# Substitutions in a nanobody directed at a YdhG-like domain

The target was a YdhG-like domain-containing protein.

Target sequence: MGTIDDYLGGLDDHDRAAIERVYAIARELVPEAEQGTSYGMPALIYHGKPLLSVMRTKKHIGVYPFGQDAVTAAAPLLDGFDHDKGTIRFQPNTPLPDDTIAAFVLFRRDQIG

Starting nanobody, numbered sequentially: EVQLVESGGGLVQPGGSLRLSCAASGRTFSELTMGWFRQAPGQEREFVALITPGDGKTDYSDSAKGRFTISRDNAKNTVYLQMNSLKPEDTGVYFCAALALRGRPDLYWGQGTQVTVSS

Backbone model:
């Protein structure tokens, strides 16, 4: 089992389902990505660099695409979701749209190269 | 598959203007999210502007706001970037990007066009 799988195992069902969905979409788009650790967080690693981490915090689920340009490029698709230069935030009952996830994952993938 | 061809780059003095064009083919243009990115030597490619299909919602980087305008012409399968009040820090290779979200999502890039802002 990988670092993400271990992390998911410790979450309640509601948070686990919401986070698993984001990782599943990302792994579909970037099947070469592997589970690892970056900045102390479980993360998908692509070509040795962090692609994506999704973590439950006290107030929300945080999505860390590891690049402000990935968040900025997805911004037109983030209406209704709180975000800043390095983080996108959502609640489990208001999930990010598939298209939004695809946008920031694909931009980060191509930034890594 | 989407093919993108940029044009309109060149040498311009500070304060000048350029209009970049990007012709798209291979998929239904009206369904593509279109954008512009730029890359200076030794730097990562950075976001400049983006325009959604349908409602044509736009977004800009902080450096582009107020100076650059993205627009699209679906009849000509073309996206434009009007760049005004150009500064030396705008120098770089400008890439057109197309994000296809219908069907299998994917991201396509053009070859880039050089913009040089210098006295």

All structures were modeled, so every effect on binding is a prediction rather than a measurement.

## CDR3 and CDR2 against the target's helices and loop

The first mutant was L50→G/L107→D. In the parent, binder L50 in CDR2 rested on target loop residue P76, while binder L107 in CDR3 lay against the target's helical L106, F107 and D110. The predicted effect was negative, and the mutant could not be placed reliably on the target. Removing one nonpolar side chain and putting an acid beside target D110 may both have contributed.

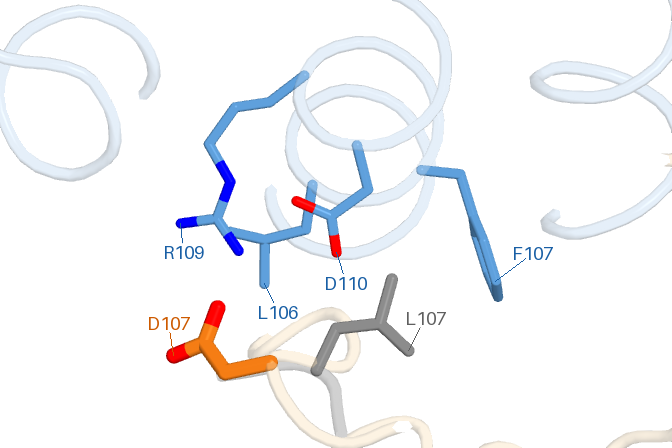
L107→D is overlaid on the parent's pose near target L106, F107, R109 and D110, with the old side chain gray, the new one orange and target residues blue. Here and below, any dashes link polar atoms that lie close in one sampled model; the text follows the consensus of the predictions, so the two can differ.

R104→S/P105→L changed adjacent CDR3 residues. R104 had formed a salt bridge with target E28 and a hydrogen bond to its backbone, and P105 had touched target L29 and A102. Predicted binding was weaker, with no dependable pose. Serine cannot form the salt bridge, although its effect could not be separated from that of the leucine.

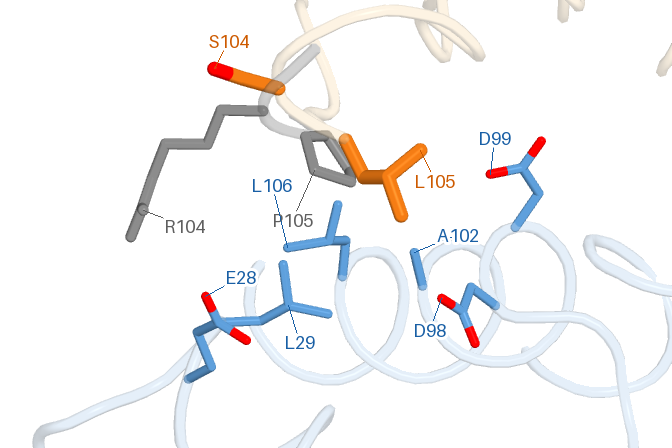
R104→S/P105→L is shown with target E28, L29, D98, D99, A102 and L106.

In K57→R/L107→R, arginine replaced both the CDR2 lysine paired with target D79 and the leucine beside target F107. The effect on predicted binding was negative, and the binding mode was uncertain. Because position 57 kept its charge, the likelier cause was a long, charged side chain on a largely nonpolar patch.

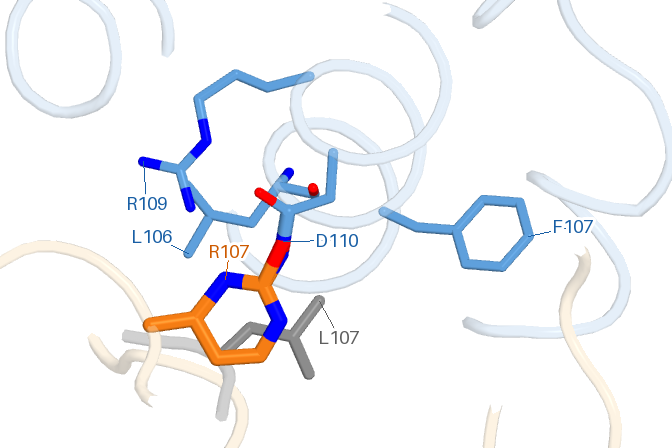
L107→R is shown with target L106, F107, R109 and D110.

R104→H/P105→V returned to the binder residues that contacted target E28, L29 and A102. This mutant was predicted to bind more weakly, and its contacts could not be assigned. Histidine is shorter than arginine and mostly neutral, so it would probably pair less well with target E28; valine may also have altered the loop.

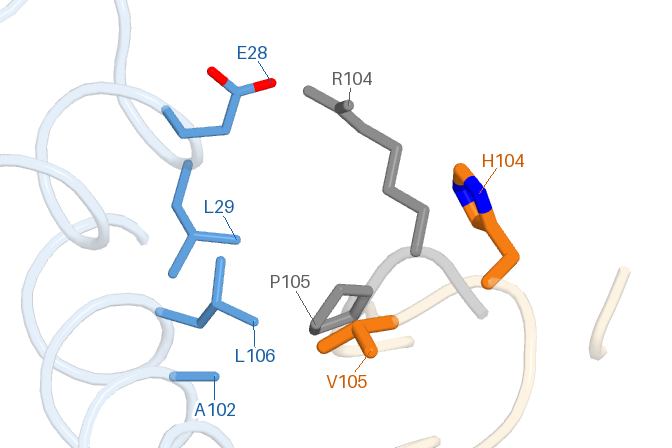
R104→H/P105→V is shown with target E28, L29, A102 and L106.

K57→F/L107→Y put aromatic rings in place of the salt bridge to target D79 and the leucine on the target helix. Predicted binding weakened, and modeling gave no trustworthy arrangement. Phenylalanine offers no charge to pair with an aspartate, and tyrosine may have been too large for the leucine's site.

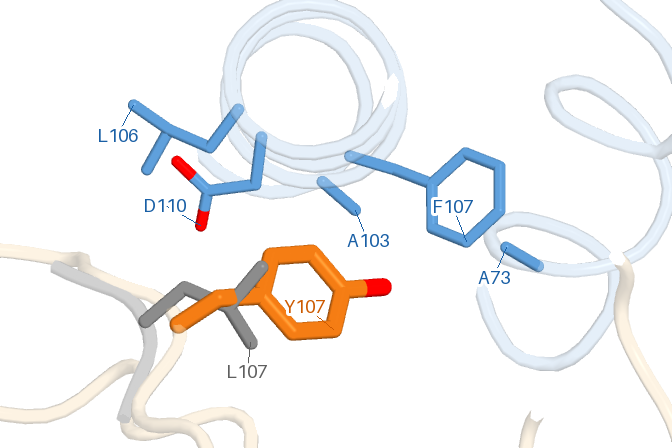
L107→Y is shown with target A73, A103, L106, F107 and D110.

K57→D/L107→F reversed the charge facing target D79 and enlarged the side chain against target L106, F107 and D110. The predicted effect was negative, leaving the complex poorly defined. Repulsion between the aspartates or crowding by the new ring could explain this.

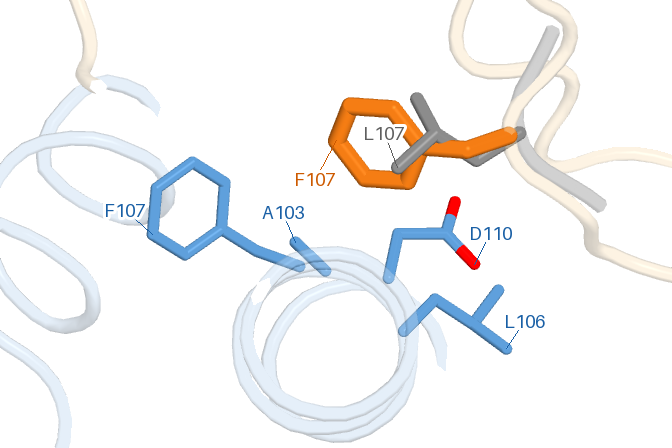
L107→F is shown with target A103, L106, F107 and D110.

## The surfaces around target P76 and D99

D59→V/L107→S altered a CDR2 aspartate that leaned on target P76, together with the leucine next to target F107. Binding was predicted to be weaker, and no reliable pose emerged. A small, polar serine probably could not replace the leucine's packing, while valine's contribution remained unclear.

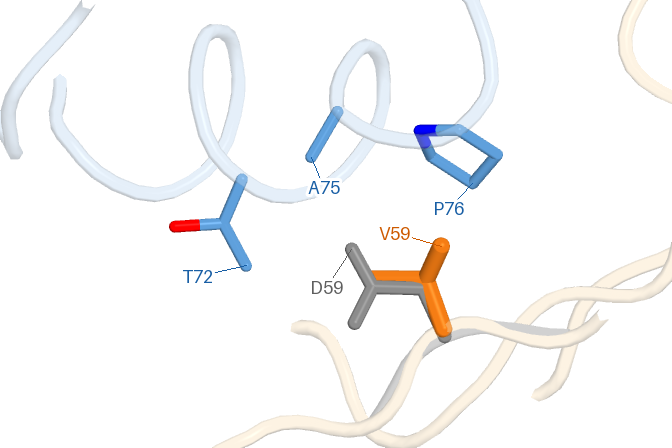
D59→V is overlaid on the parent's pose near target T72, A75 and P76.

The next mutant was T52→S/L101→Y. T52 in CDR2 had only grazed target P76 and L77, whereas L101 in CDR3 had packed against target D99. The pair had a negative predicted effect and yielded no interpretable contacts. Tyrosine's bulk was one possible cause, though the loss of threonine's methyl group could also have mattered.

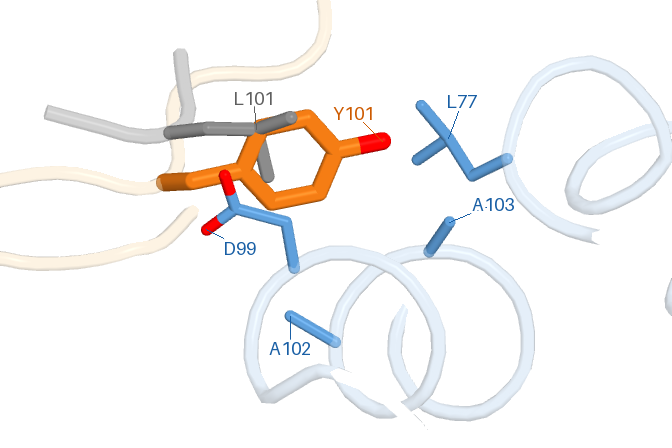
L101→Y is shown with target L77, D99, A102 and A103.

P105→S/L107→V replaced the proline on target L29 and A102 and shortened the leucine on target L106, F107 and D110. Predicted binding was weaker, with the nanobody's position unresolved. Valine is nonpolar but may have lacked the necessary reach, and serine offers little packing surface.

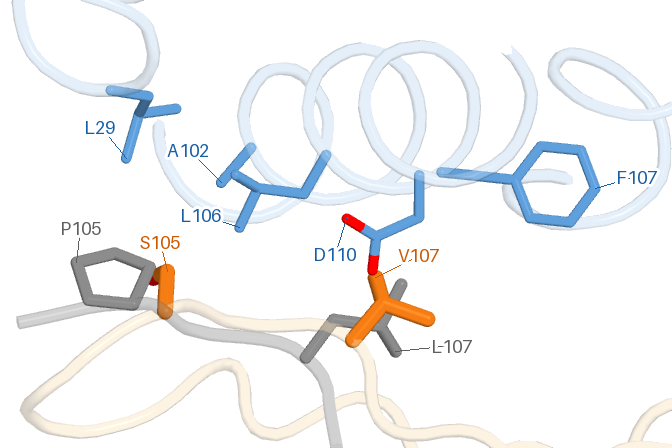
P105→S/L107→V is shown with target L29, A102, L106, F107 and D110.

D59→N/D106→E, still made in the starting design, changed the aspartate touching target P76 and the CDR3 aspartate paired with target R109. The predicted effect was positive, and this mutant became the parent. N59 stayed on target P76 and added a hydrogen bond to the backbone of target T72, while E106 kept the salt bridge. Binder L50 also gained contact with target F107. Unlike aspartate, asparagine can donate a side-chain hydrogen bond, which plausibly helped, but neither substitution was tested alone.

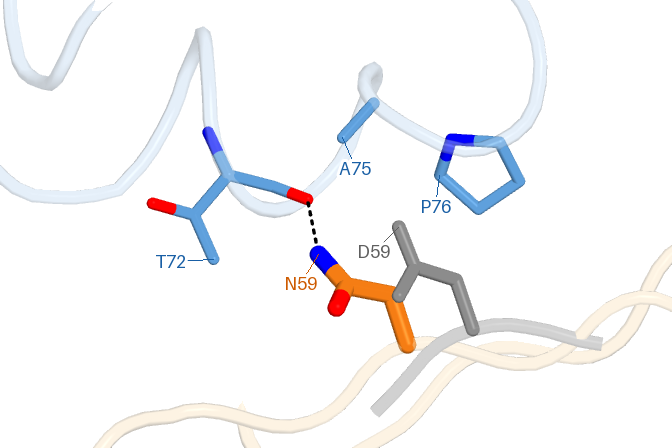
D59→N is shown with target T72, A75 and P76.

T58→V/P105→F affected a CDR2 threonine that brushed target P76 and the proline beside target L29 and A102. Predicted binding was much weaker than for the new parent, and no convincing complex formed in the model. A rigid ring may have fitted poorly at position 105, or valine may have disturbed CDR2.

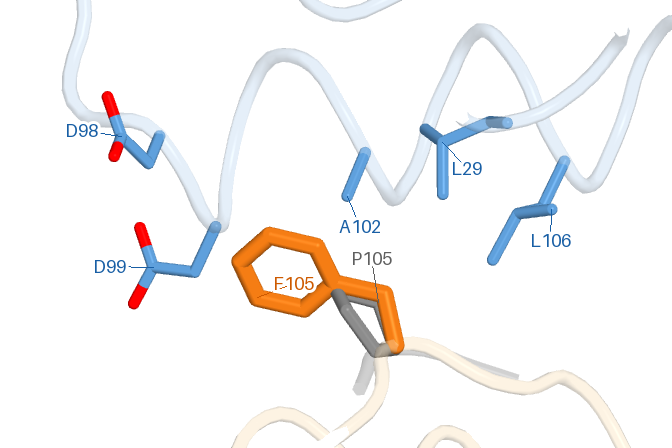
P105→F is shown with target L29, D98, D99, A102 and L106.

P53→S/P105→R removed two prolines. P53 in CDR2 had made no consistent target contact, and P105 had sat against target L29 and A102. Predicted binding was stronger, and both substitutions were carried forward. R105 gave up the contact with target L29, kept that with A102 and formed a salt bridge with D99. A positive charge reaching this acid could explain why arginine fared differently from the uncharged replacements. S53 still lacked a steady contact, although an indirect effect on its loop was possible.

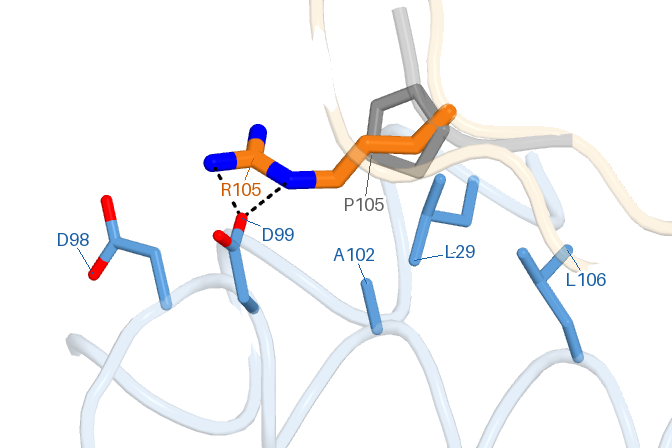
P105→R is shown with target L29, D98, D99, A102 and L106.

## The target loop at L77 and the neighboring helices

L50→H/T52→S replaced the leucine that now touched target P76 and F107, and the threonine at the edge of target P76 and L77. The predicted effect was strongly negative, with no credible placement of the binder. A polar histidine ring probably suited this nonpolar site poorly. However, T52→S had also appeared in an earlier unfavorable mutant and may have shared responsibility.

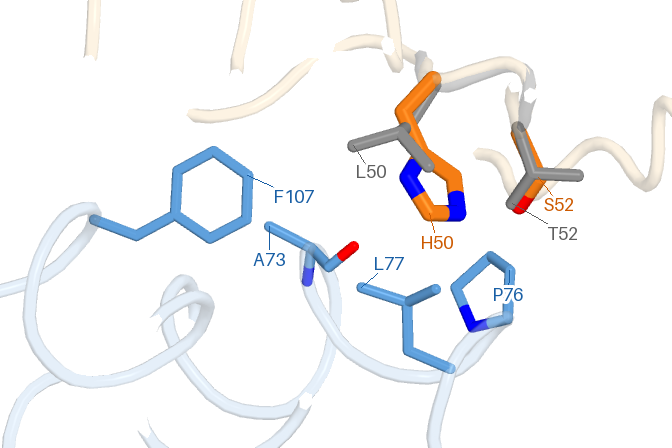
L50→H/T52→S is overlaid on the parent's pose near target A73, P76, L77 and F107.

L99→I/R105→Y changed the CDR3 leucine on target A103 and the arginine that engaged target D99 and A102. This mutant was predicted to bind far more weakly, and its interface was uncertain. Tyrosine cannot keep the salt bridge, consistent with a preference for positive charge at position 105. Isoleucine's different branching may have added to the loss.

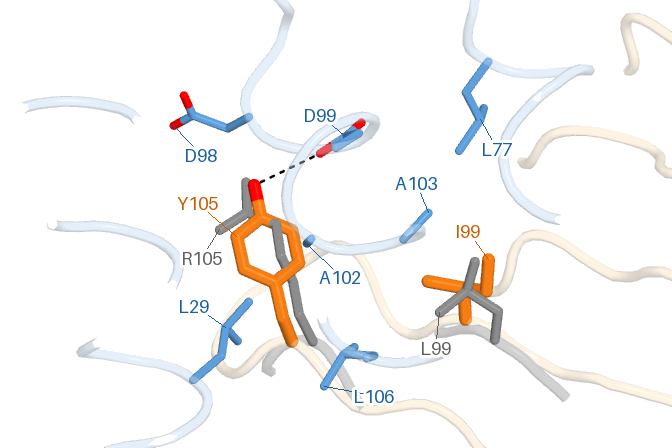
L99→I/R105→Y is shown with target residues including L29, D99, A102 and A103.

In L101→V/E106→N, the leucine against target D99 was shortened and the glutamate paired with target R109 was replaced by an amide. A large negative effect was predicted, and the new contacts could not be established. Both aspartate and glutamate had supported the salt bridge, so loss of the charge was a plausible cause, alongside reduced packing by valine.

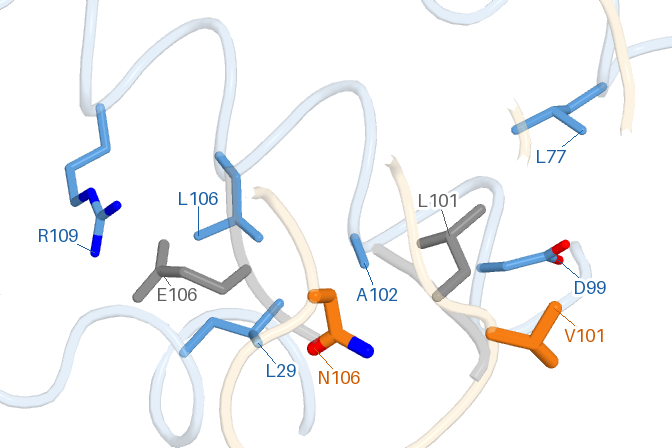
L101→V/E106→N is shown with target residues including L77, D99, L106 and R109.

T33→Y/L50→I involved a CDR1 threonine with no persistent target contact and the leucine on target P76 and F107. Predicted binding strengthened, and both substitutions were kept. Y33 reached target L77, while I50 retained the leucine's contacts and added target A73. Fuller coverage of this nonpolar surface probably accounted for the gain, although the share of each substitution was unknown.

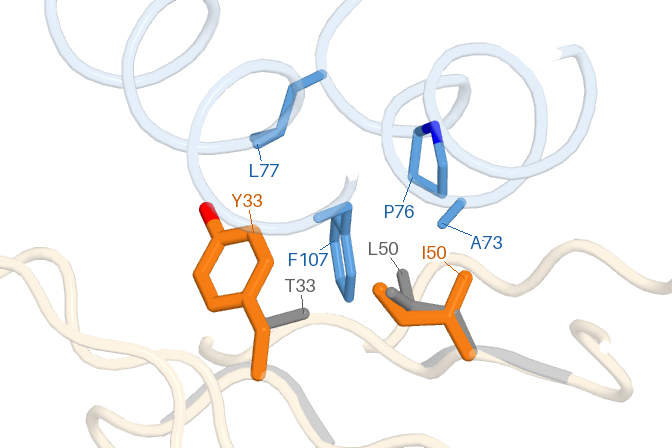
T33→Y/L50→I is shown with target A73, P76, L77 and F107.

## The whole interface

The best design carried T33→Y/L50→I/P53→S/D59→N/P105→R/D106→E. Its predicted binding was much stronger than that of the starting nanobody, and its interface was modeled with confidence.

Final sequence: EVQLVESGGGLVQPGGSLRLSCAASGRTFSELYMGWFRQAPGQEREFVAIITSGDGKTNYSDSAKGRFTISRDNAKNTVYLQMNSLKPEDTGVYFCAALALRGRRELYWGQGTQVTVSS

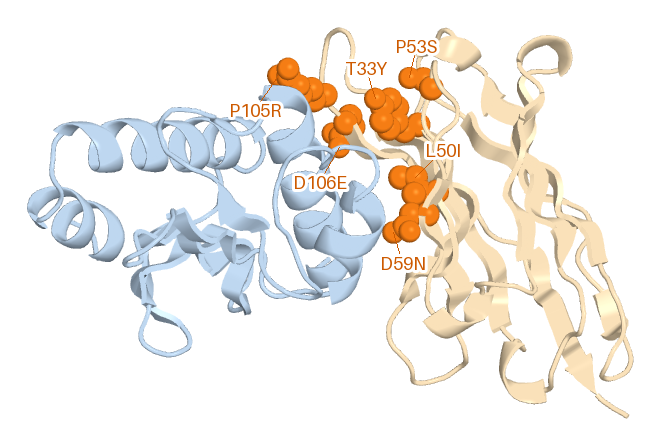
The final complex is shown with the target pale blue, the binder pale orange and the side chains that differ from the start as orange spheres.

The predictions favored a nonpolar center covering target A73, P76, L77, A103, L106 and F107. The binder supplied aliphatic I50, L99 and L107, together with aromatic Y33 and framework F37 and F47. Nearby, binder L101 packed against target D99, and binder N59 and W109 formed hydrogen bonds with the target's T72 backbone and D110, respectively.

Around this center, the models favored complementary charges: binder K57 and R105 opposite target D79 and D99, and binder D62 and E106 opposite target K85 and R109. The initial link from binder R104 to target E28 was absent from the final interface, so it may be dispensable.

Binder L107 appeared best left alone, since every mutant that made it charged, aromatic or smaller had weaker predicted binding. The predictions also argued against glycine or histidine at binder position 50, uncharged replacements at 105 and loss of the acid at 106. Because substitutions always came in pairs, these preferences for individual positions remained inferences.